# Tuning a nanobody against a Niabella acylphosphatase

The target was an acylphosphatase from Niabella, or possibly one domain of it. The site lay across two helices and their neighbouring loops, with a hydrophobic patch surrounded by charged and polar side chains.

Target sequence: MKTKKIVITGKVQGVFFRKSAKEQADIMGILGTAENQSDGSVLIYAAGDEEPLQRFTDWCRKGPANATVTQVEVTDVPETQEYRWFEILG

Starting nanobody (VHH): QVQLQESGGGSVQPGGSLTLSCAASGYTDNVLAMGWFRQAPGKENEGVAAIFISDDFTTYADSVKGRFTISRDNAKDTVYLRMNSLKPEDTAIYYCASLVWNPSRGRYELYWGQGTQVTVSS

Predicted complex (target, then binder):
């Protein structure tokens, strides 16, 4: 199990990005959070097994059709939080 | 729009087996993945197993690995969950779910069945 911090930049708020991410994460068995940031980005913490997590990250580079993703920053982070589900914050 | 119908739930003793099935109908051409979730009384909904349609990649919750097997019949748009070595902790309502591309909205959306009860008790 690994945890990734994913910061998605572009036209990514107000386009159902967080809702779409939760639906992807739920079927893939990815736990964590998704949150709009004040700078217009979407911040995701995603925890799961390596291959489902890679599939989830790859989806984030595309997003839903109304999104325009210009950058995705992915950082491995220490697993200090135990998530029970994937949750949309704020 | 896709419609999902679960069947195969019921009551068994610990150590028993059940197979759930989920038939998808309607608009099924754009299904990315299908899977099973469960909700026990007083517990949060949890993912159990999923299968990805393009490559048959499967994933399982740790609590069911080695006991449950997800499979599909592409000709009938049907997904199965074979549950062996059942425990009282597996008692829950089991929901089929499907992740489907919606071309009108330009995104994947998760669709749910109505659920089927599985009860494991001595």
């Amino acid at each position: 199990m690994k945890t990734k911090k994913i910061v998605i930049t572009g036209k990514v708020q107000g386009v159902f990005f967080r809702k779409s991410a939760k639906e992807q994460a739920d079927i893939m068995g990815i736990l964590g959070t998704a949150e709009n940031q004040s700078d217009g980005s979407v911040l995701i913490y995603a925890a799961g097994d390596e291959e489902p997590l890679q599939r989830f990250t790859d989806w984030c580079r595309k997003g839903p059709a109304n999104a325009t993703v210009t950058q995705v920053e992915v950082t491995d982070v220490p697993e200090t939080q135990e998530y029970r589900w994937f949750e949309i914050l704020g | 729009q896709v419609q999902l119908q679960e069947s195969g739930g019921g009551s068994v003793q610990p150590g028993g087996s059940l197979t759930l099935s989920c038939a998808a109908s309607g608009y099924t051409d754009n299904v990315l993945a299908m899977g099973w979730f469960r909700q026990a009384p007083g517990k949060e909904n949890e993912g159990v197993a999923a299968i990805f349609i393009s490559d048959d990649f499967t994933t399982y919750a740790d609590s069911v690995k080695g006991r449950f097997t997800i499979s599909r019949d592409n000709a009938k748009d049907t997904v199965y969950l074979r549950m062996n070595s059942l425990k009282p902790e597996d008692t829950a309502i089991y929901y089929c779910a499907s992740l489907v591309w919606n071309p009108s909205r330009g995104r994947y959306e998760l669709y749910w069945g109505q659920g089927t009860q599985v009860t494991v008790s001595s």

All structures and binding effects here came from a predictive model, so they are plausible estimates rather than measurements. Numbering is sequential along each chain and follows no antibody scheme.

In the starting model, target Ile27 lay among the nanobody's Ala33, Phe37, Ala50, Leu99 and Leu110. CDR2 reached the target helix bearing Glu51, Pro52 and Arg55, while CDR3 extended to the target loops around Phe16 and Ala65. Each design was made from, and compared with, the best one so far, called the template.

## S54D

The CDR2 change S54D was predicted to be neutral. Neither serine nor aspartate held a persistent contact with the target, so the added charge had no evident partner. The template stayed as it was.

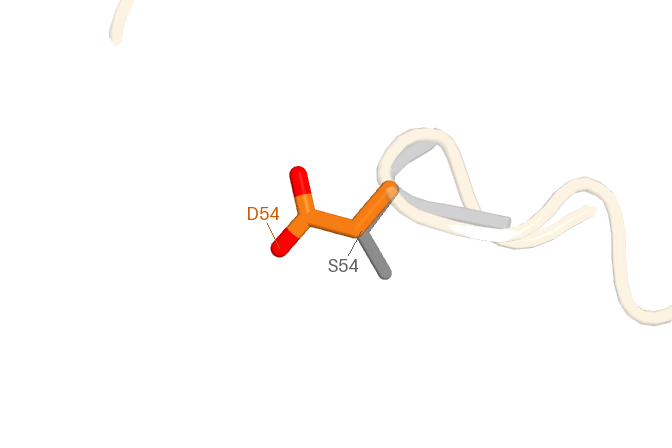
S54D, with the old side chain gray and the new one orange; target residues, blue in close-ups, were too distant to draw. The close-ups each come from a single predicted structure, whose polar contacts are dashed; the text counts only contacts that most of the models share.

## Y108S

With Y108S in CDR3, predicted affinity was higher. The tyrosine had only grazed target Glu23 and Gln24, whereas serine formed a hydrogen bond to Gln24. A short side chain probably placed its hydroxyl better against this helix, outweighing the packing that binder Leu99 lost with the same two residues. This design became the template.

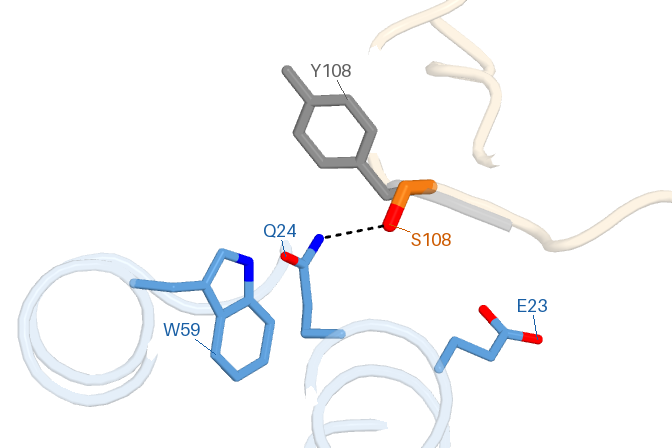
Y108S beside target Glu23, Gln24 and Trp59.

## L99F/E109G

The CDR3 pair L99F/E109G was predicted to be strongly deleterious. Binder Leu99 had lightly contacted target Glu23, Gln24 and Ile27, and binder Glu109 had skimmed Glu23. The variant could not be placed reliably. The ring may have crowded the helix, or glycine may have loosened the loop.

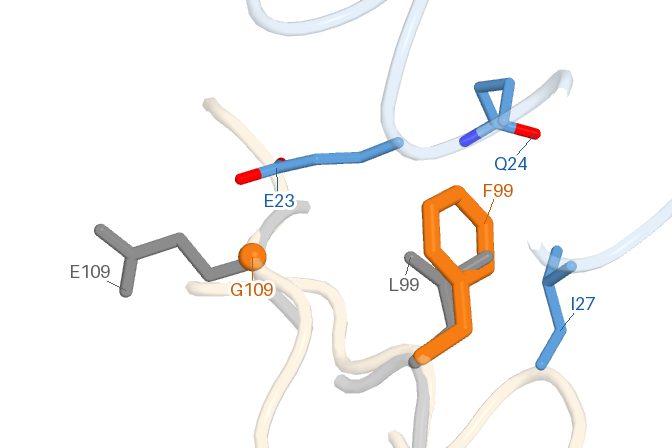
L99F/E109G overlaid on the template's pose, with target Glu23, Gln24 and Ile27.

## T59L/R107L

Predicted affinity was much lower with T59L/R107L. In the template, Thr59 of CDR2 rested against target Met28 and Pro52, and Arg107 of CDR3 against target Phe16. Leucine might seem suited to such nonpolar partners, but no dependable complex emerged, and neither change could be blamed separately.

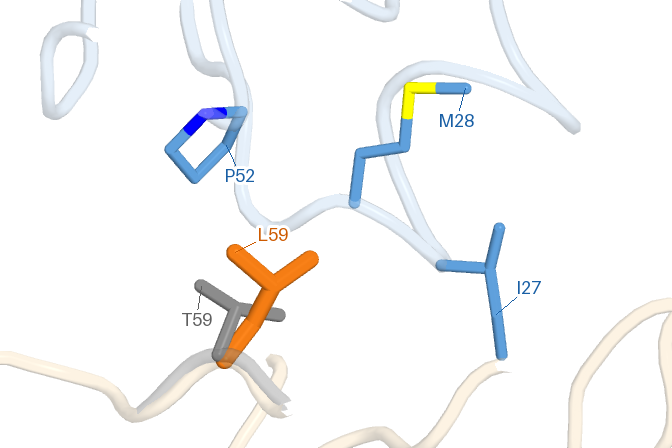
T59L overlaid on the template's pose, with target Ile27, Met28 and Pro52.

## A50I

The A50I design was predicted to bind far more weakly. The methyl group of Ala50 in CDR2 had sat directly against target Ile27, and with isoleucine the model found no convincing arrangement. The likely reading was that this spot had no room for a larger, branched side chain, however hydrophobic.

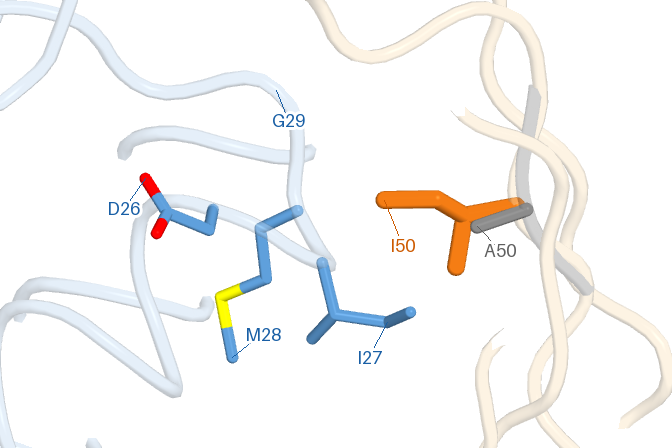
A50I superimposed on the template's pose, near target Asp26, Ile27, Met28 and Gly29.

## A50E/D55Y

With A50E/D55Y in CDR2, the modelled interface deteriorated sharply, leaving the binding mode uncertain. Glutamate brought bulk and charge to the position facing target Ile27, while tyrosine removed the carboxylate that had formed a salt bridge with target Arg55. Either could have been costly.

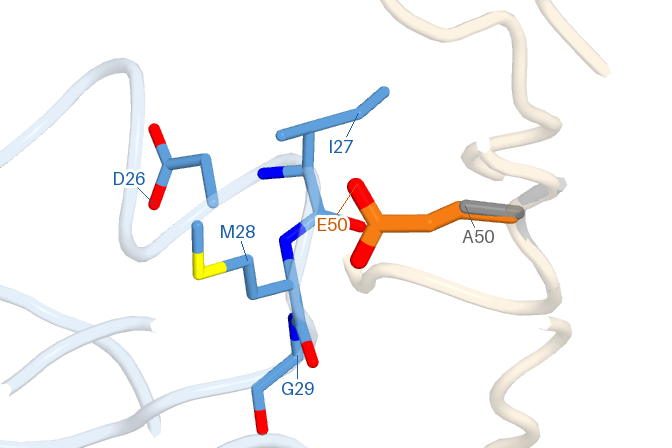
A50E superimposed on the template's pose, near target Asp26, Ile27, Met28 and Gly29.

## T59E/L99Q

T59E/L99Q gave a much lower predicted affinity. Binder Thr59 had lain against target Met28 and Pro52, and binder Leu99 at the edge of target Ile27. More polar side chains plausibly suited those surfaces poorly, although there was no trustworthy complex in which to check this.

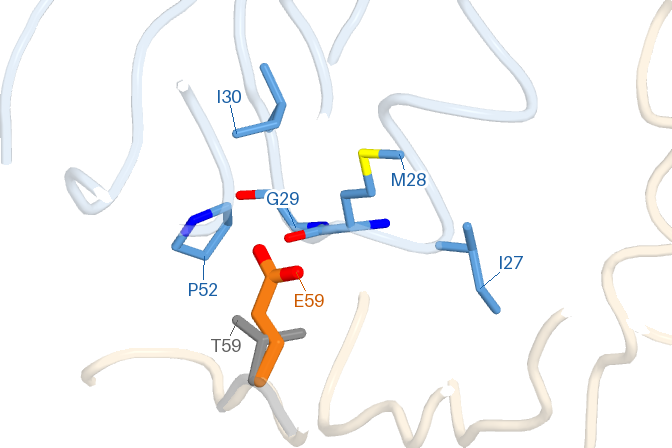
T59E laid onto the template's pose, with target Ile27, Met28, Gly29, Ile30 and Pro52.

## L110H

On its own, L110H in CDR3 was predicted to be highly deleterious. Leucine had leaned against target Glu23, and the histidine variant had no well-defined placement. A flat, polar ring was probably a poor substitute for an aliphatic side chain along this helix.

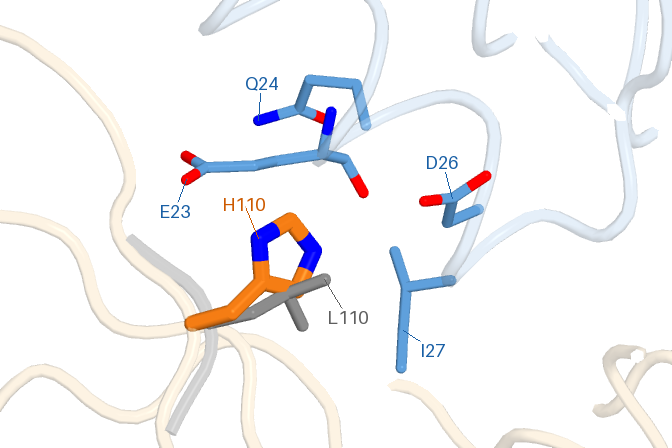
L110H laid onto the template's pose, with target Glu23, Gln24, Asp26 and Ile27.

## T59S

The T59S design was predicted to bind more weakly. Serine made a hydrogen bond to the backbone of target Met28 but gave up threonine's packing against Met28 and Pro52. The lost methyl group seemed to be worth more than the new polar contact.

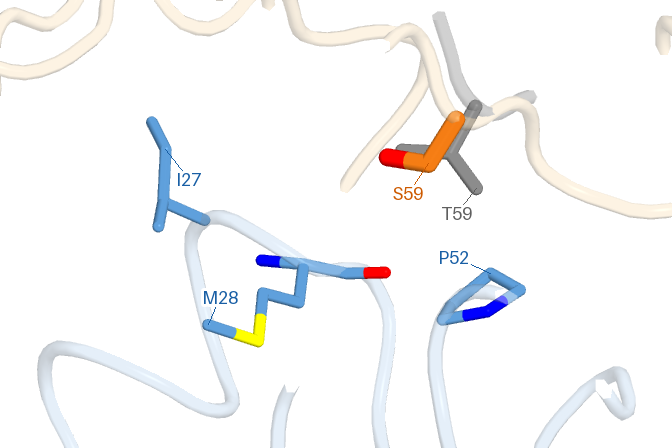
T59S beside target Ile27, Met28 and Pro52.

## E109R

E109R lowered predicted affinity. Where glutamate had brushed target Glu23, the new residue made a backbone hydrogen bond to it. However, binder Arg109 and Arg107 both now lay near target Lys19, and repulsion among these positive charges probably outweighed the gain.

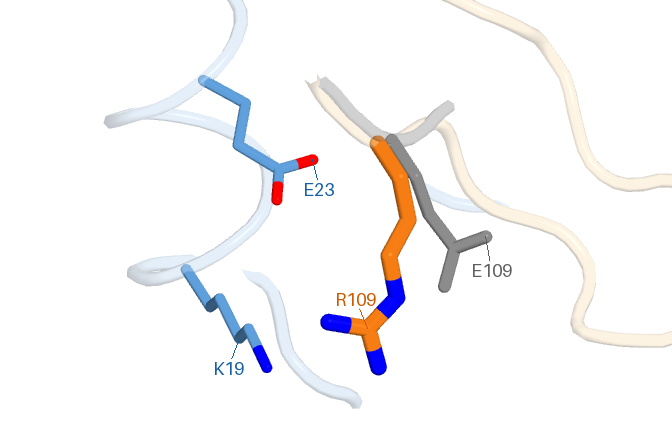
E109R with target Lys19 and Glu23.

## L99R/S108Y

The modelled interface deteriorated greatly with L99R/S108Y, and no reliable complex remained. Restoring tyrosine removed the serine that bonded to target Gln24, but the starting nanobody had docked with that tyrosine. This pointed to binder Arg99, which presumably put too much length and charge beside target Ile27.

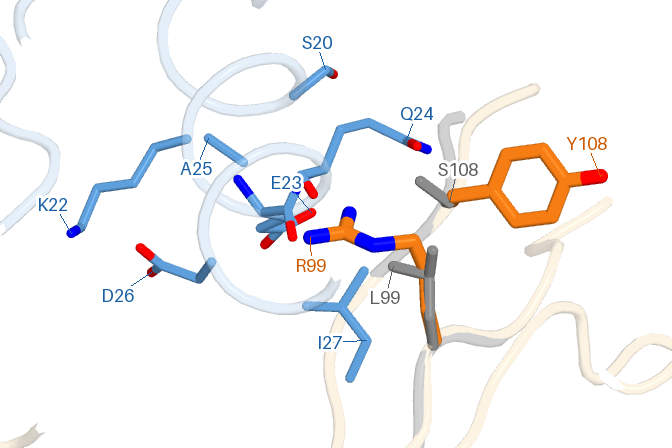
L99R/S108Y overlaid on the template's pose, with target residues including Glu23, Gln24 and Ile27.

## L99M

L99M was predicted to be deleterious. Methionine packed against target Gln24 and Ile27, which leucine had only skimmed, so the contacts did not explain the loss. The template still carried Y108S alone.

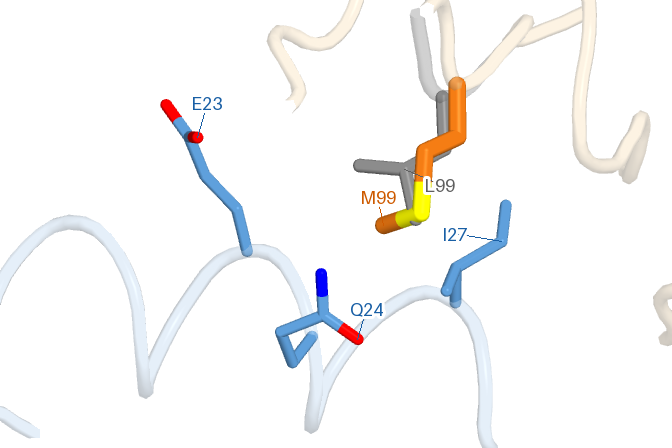
L99M beside target Glu23, Gln24 and Ile27.

## S54D/R107I

With S54D/R107I, the nanobody was predicted to bind more tightly. Binder Arg107 had rested on target Phe16, whereas isoleucine made light contacts across target Phe16, Lys19, Ser20 and Pro64. Binder Glu109 also gained a backbone hydrogen bond to target Glu23, while binder Asp54 again had no lasting partner.

Removing a positive charge near target Lys19 may have helped. The earlier neutrality of S54D made R107I the likelier cause, though it was never tested alone. Both changes entered the template.

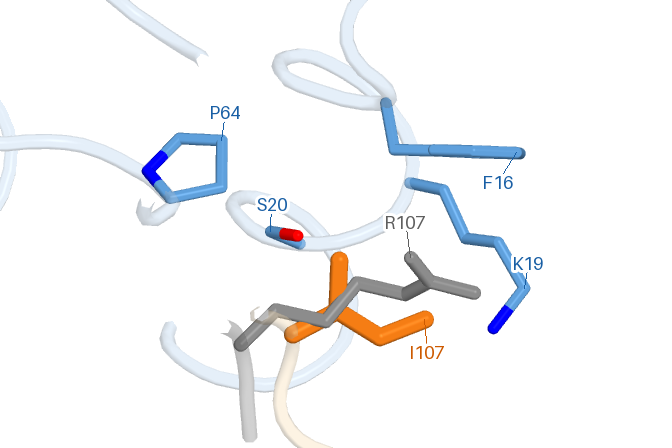
R107I among target Phe16, Lys19, Ser20 and Pro64.

## T59W

Predicted affinity was essentially unchanged by T59W. Threonine had contacted target Pro52 in this template. Tryptophan instead lay across target Ile27, Met28 and Gly29 and formed a hydrogen bond to the Ile27 backbone, while binder Leu99 gained packing against Ile27. The position could evidently hold a large ring, but the new contacts perhaps only compensated for the old one. Threonine was retained.

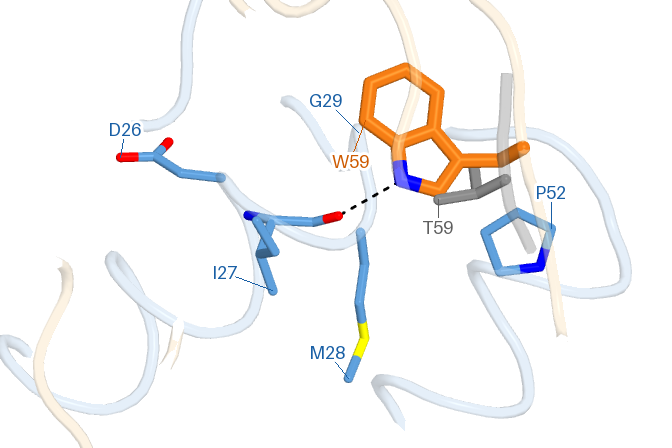
T59W with target Asp26, Ile27, Met28, Gly29 and Pro52.

## G106A/I107V

The G106A/I107V design was predicted to bind much more weakly. Gly106 of CDR3 had made a backbone-to-backbone hydrogen bond with target Ala65; alanine lost it and merely grazed target Pro64, Ala65 and Asn66. Valine, meanwhile, settled against target Phe16 in place of isoleucine's broader, lighter contacts. Glycine may have allowed a backbone shape or close approach that alanine could not, although the two changes were not separated.

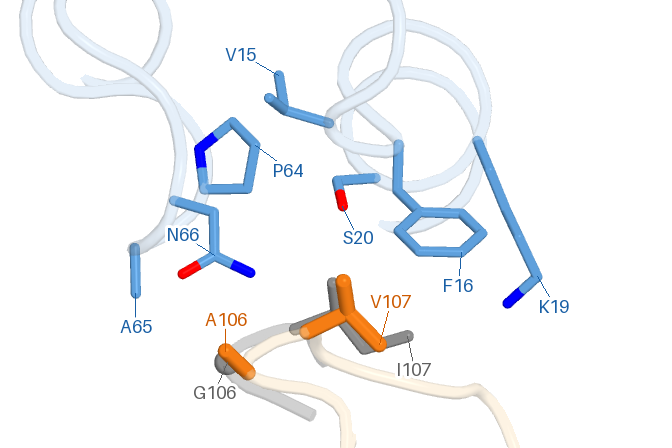
G106A/I107V with target residues including Phe16, Pro64, Ala65 and Asn66.

## F57N/R105L

The modelled interface deteriorated with F57N/R105L. Phe57 of CDR2 had covered target Glu51, Pro52 and Arg55, whereas asparagine held no steady contact. In CDR3, position 105 traded glancing contacts with target Phe16 and Asn66 for one with target Lys62.

The whole nanobody also shifted. Its Phe37, Gly47 and Leu99 gained contacts with target Glu23, Asp26 and Ile27, respectively, but its Glu44 left target Trp85, and its Phe52 left target Ile27 and Arg55. Losing the ring at position 57 may have released an anchor, though R105L could have contributed.

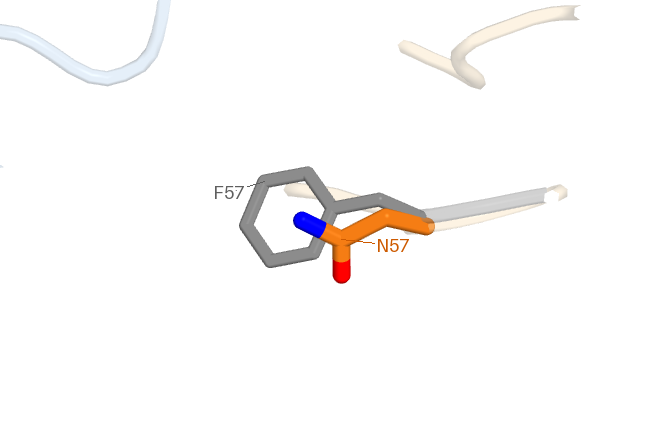
F57N, with the old binder laid onto the new pose and no target residue near enough to draw.

## F57W

F57W was predicted to be beneficial. Tryptophan preserved the packing against target Glu51, Pro52 and Arg55 and added a hydrogen bond to Glu51. An indole offers both an aromatic face and an NH donor, which probably suited this partly charged surface. Although binder Glu109 lost its backbone hydrogen bond to target Glu23, this design became the template.

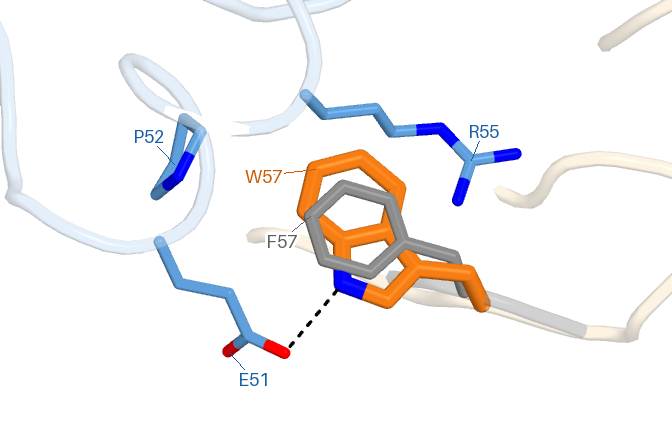
F57W against target Glu51, Pro52 and Arg55.

## E109D

E109D left predicted affinity about the same. In place of glutamate's faint contact with target Glu23, aspartate formed a salt bridge with target Lys19, and binder Ser108 gained hydrogen bonds to both residues. The new carboxylate also sat close to that of Glu23, which may have cancelled the benefit. The change was not kept.

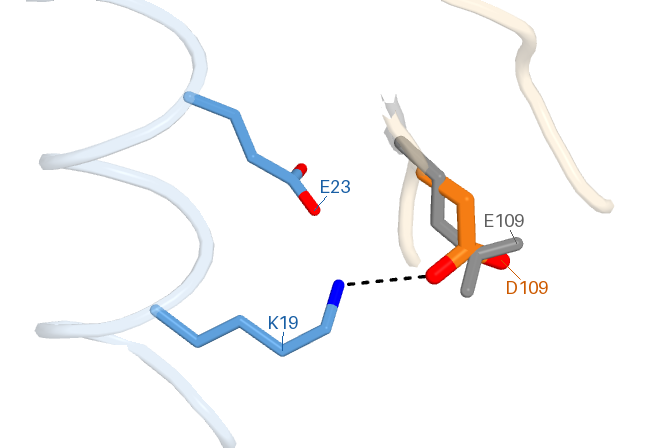
E109D with target Lys19 and Glu23.

## W57F/L110Q

Predicted affinity was far lower with W57F/L110Q, and the nanobody's placement became uncertain. Reverting to phenylalanine removed the donor to target Glu51, but only restored the previous template, which had docked. The further damage therefore pointed to L110Q. Leucine had packed against target Glu23 and Ile27, with a backbone hydrogen bond to Glu23, and glutamine, like histidine earlier, was probably too polar to replace it.

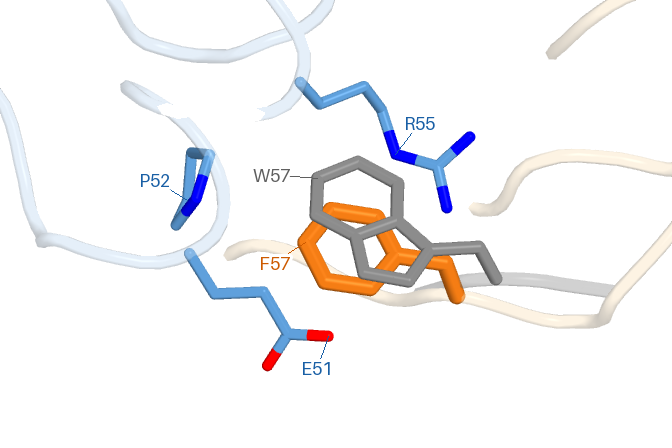
W57F beside target Glu51, Pro52 and Arg55.

## The final design: S54D/F57W/R107I/Y108S

The best design overall carried S54D/F57W/R107I/Y108S. It was predicted to bind far more tightly than the starting nanobody, with a confidently modelled interface.

Final sequence: QVQLQESGGGSVQPGGSLTLSCAASGYTDNVLAMGWFRQAPGKENEGVAAIFIDDDWTTYADSVKGRFTISRDNAKDTVYLRMNSLKPEDTAIYYCASLVWNPSRGISELYWGQGTQVTVSS

In this model, binder Asp54 joined Asp55 in forming salt bridges with target Arg55, although S54D alone had shown no benefit. The framework contributed too, pairing its Glu44 with target Arg84 and its Lys65 with target Asp49.

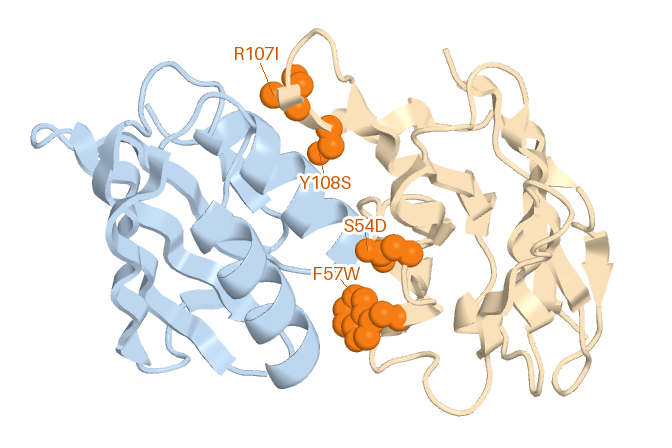
The whole final complex, with the target pale blue, the nanobody pale orange and side chains that differ from the start as orange spheres.

## What this target wants from a binder

The predictions favored a close, nonpolar fit around target Ile27, supplied by binder Phe37, Ala50, Phe52 and Leu110. Binder position 50 did best small, and leucine was preferred to every alternative tried at 99 and 110. At binder position 59, threonine and tryptophan served about equally, and serine less well.

On the target helix bearing Glu51 and Arg55, they favored an aromatic residue at binder position 57, preferably tryptophan, with an acidic Asp55 nearby. In CDR3, the preferred combination was Gly106 for the backbone bond to target Ala65, isoleucine at 107 beside target Phe16, and a small hydroxyl side chain at 108 for target Gln24. Either acidic residue suited binder position 109.

The predictions argued against bulk at binder position 50, polar replacements at 99 or 110, and added positive charge near target Lys19. Extra contacts alone were a poor guide: the favored changes refined the edges of the interface while leaving the nanobody's residues around target Ile27 unchanged.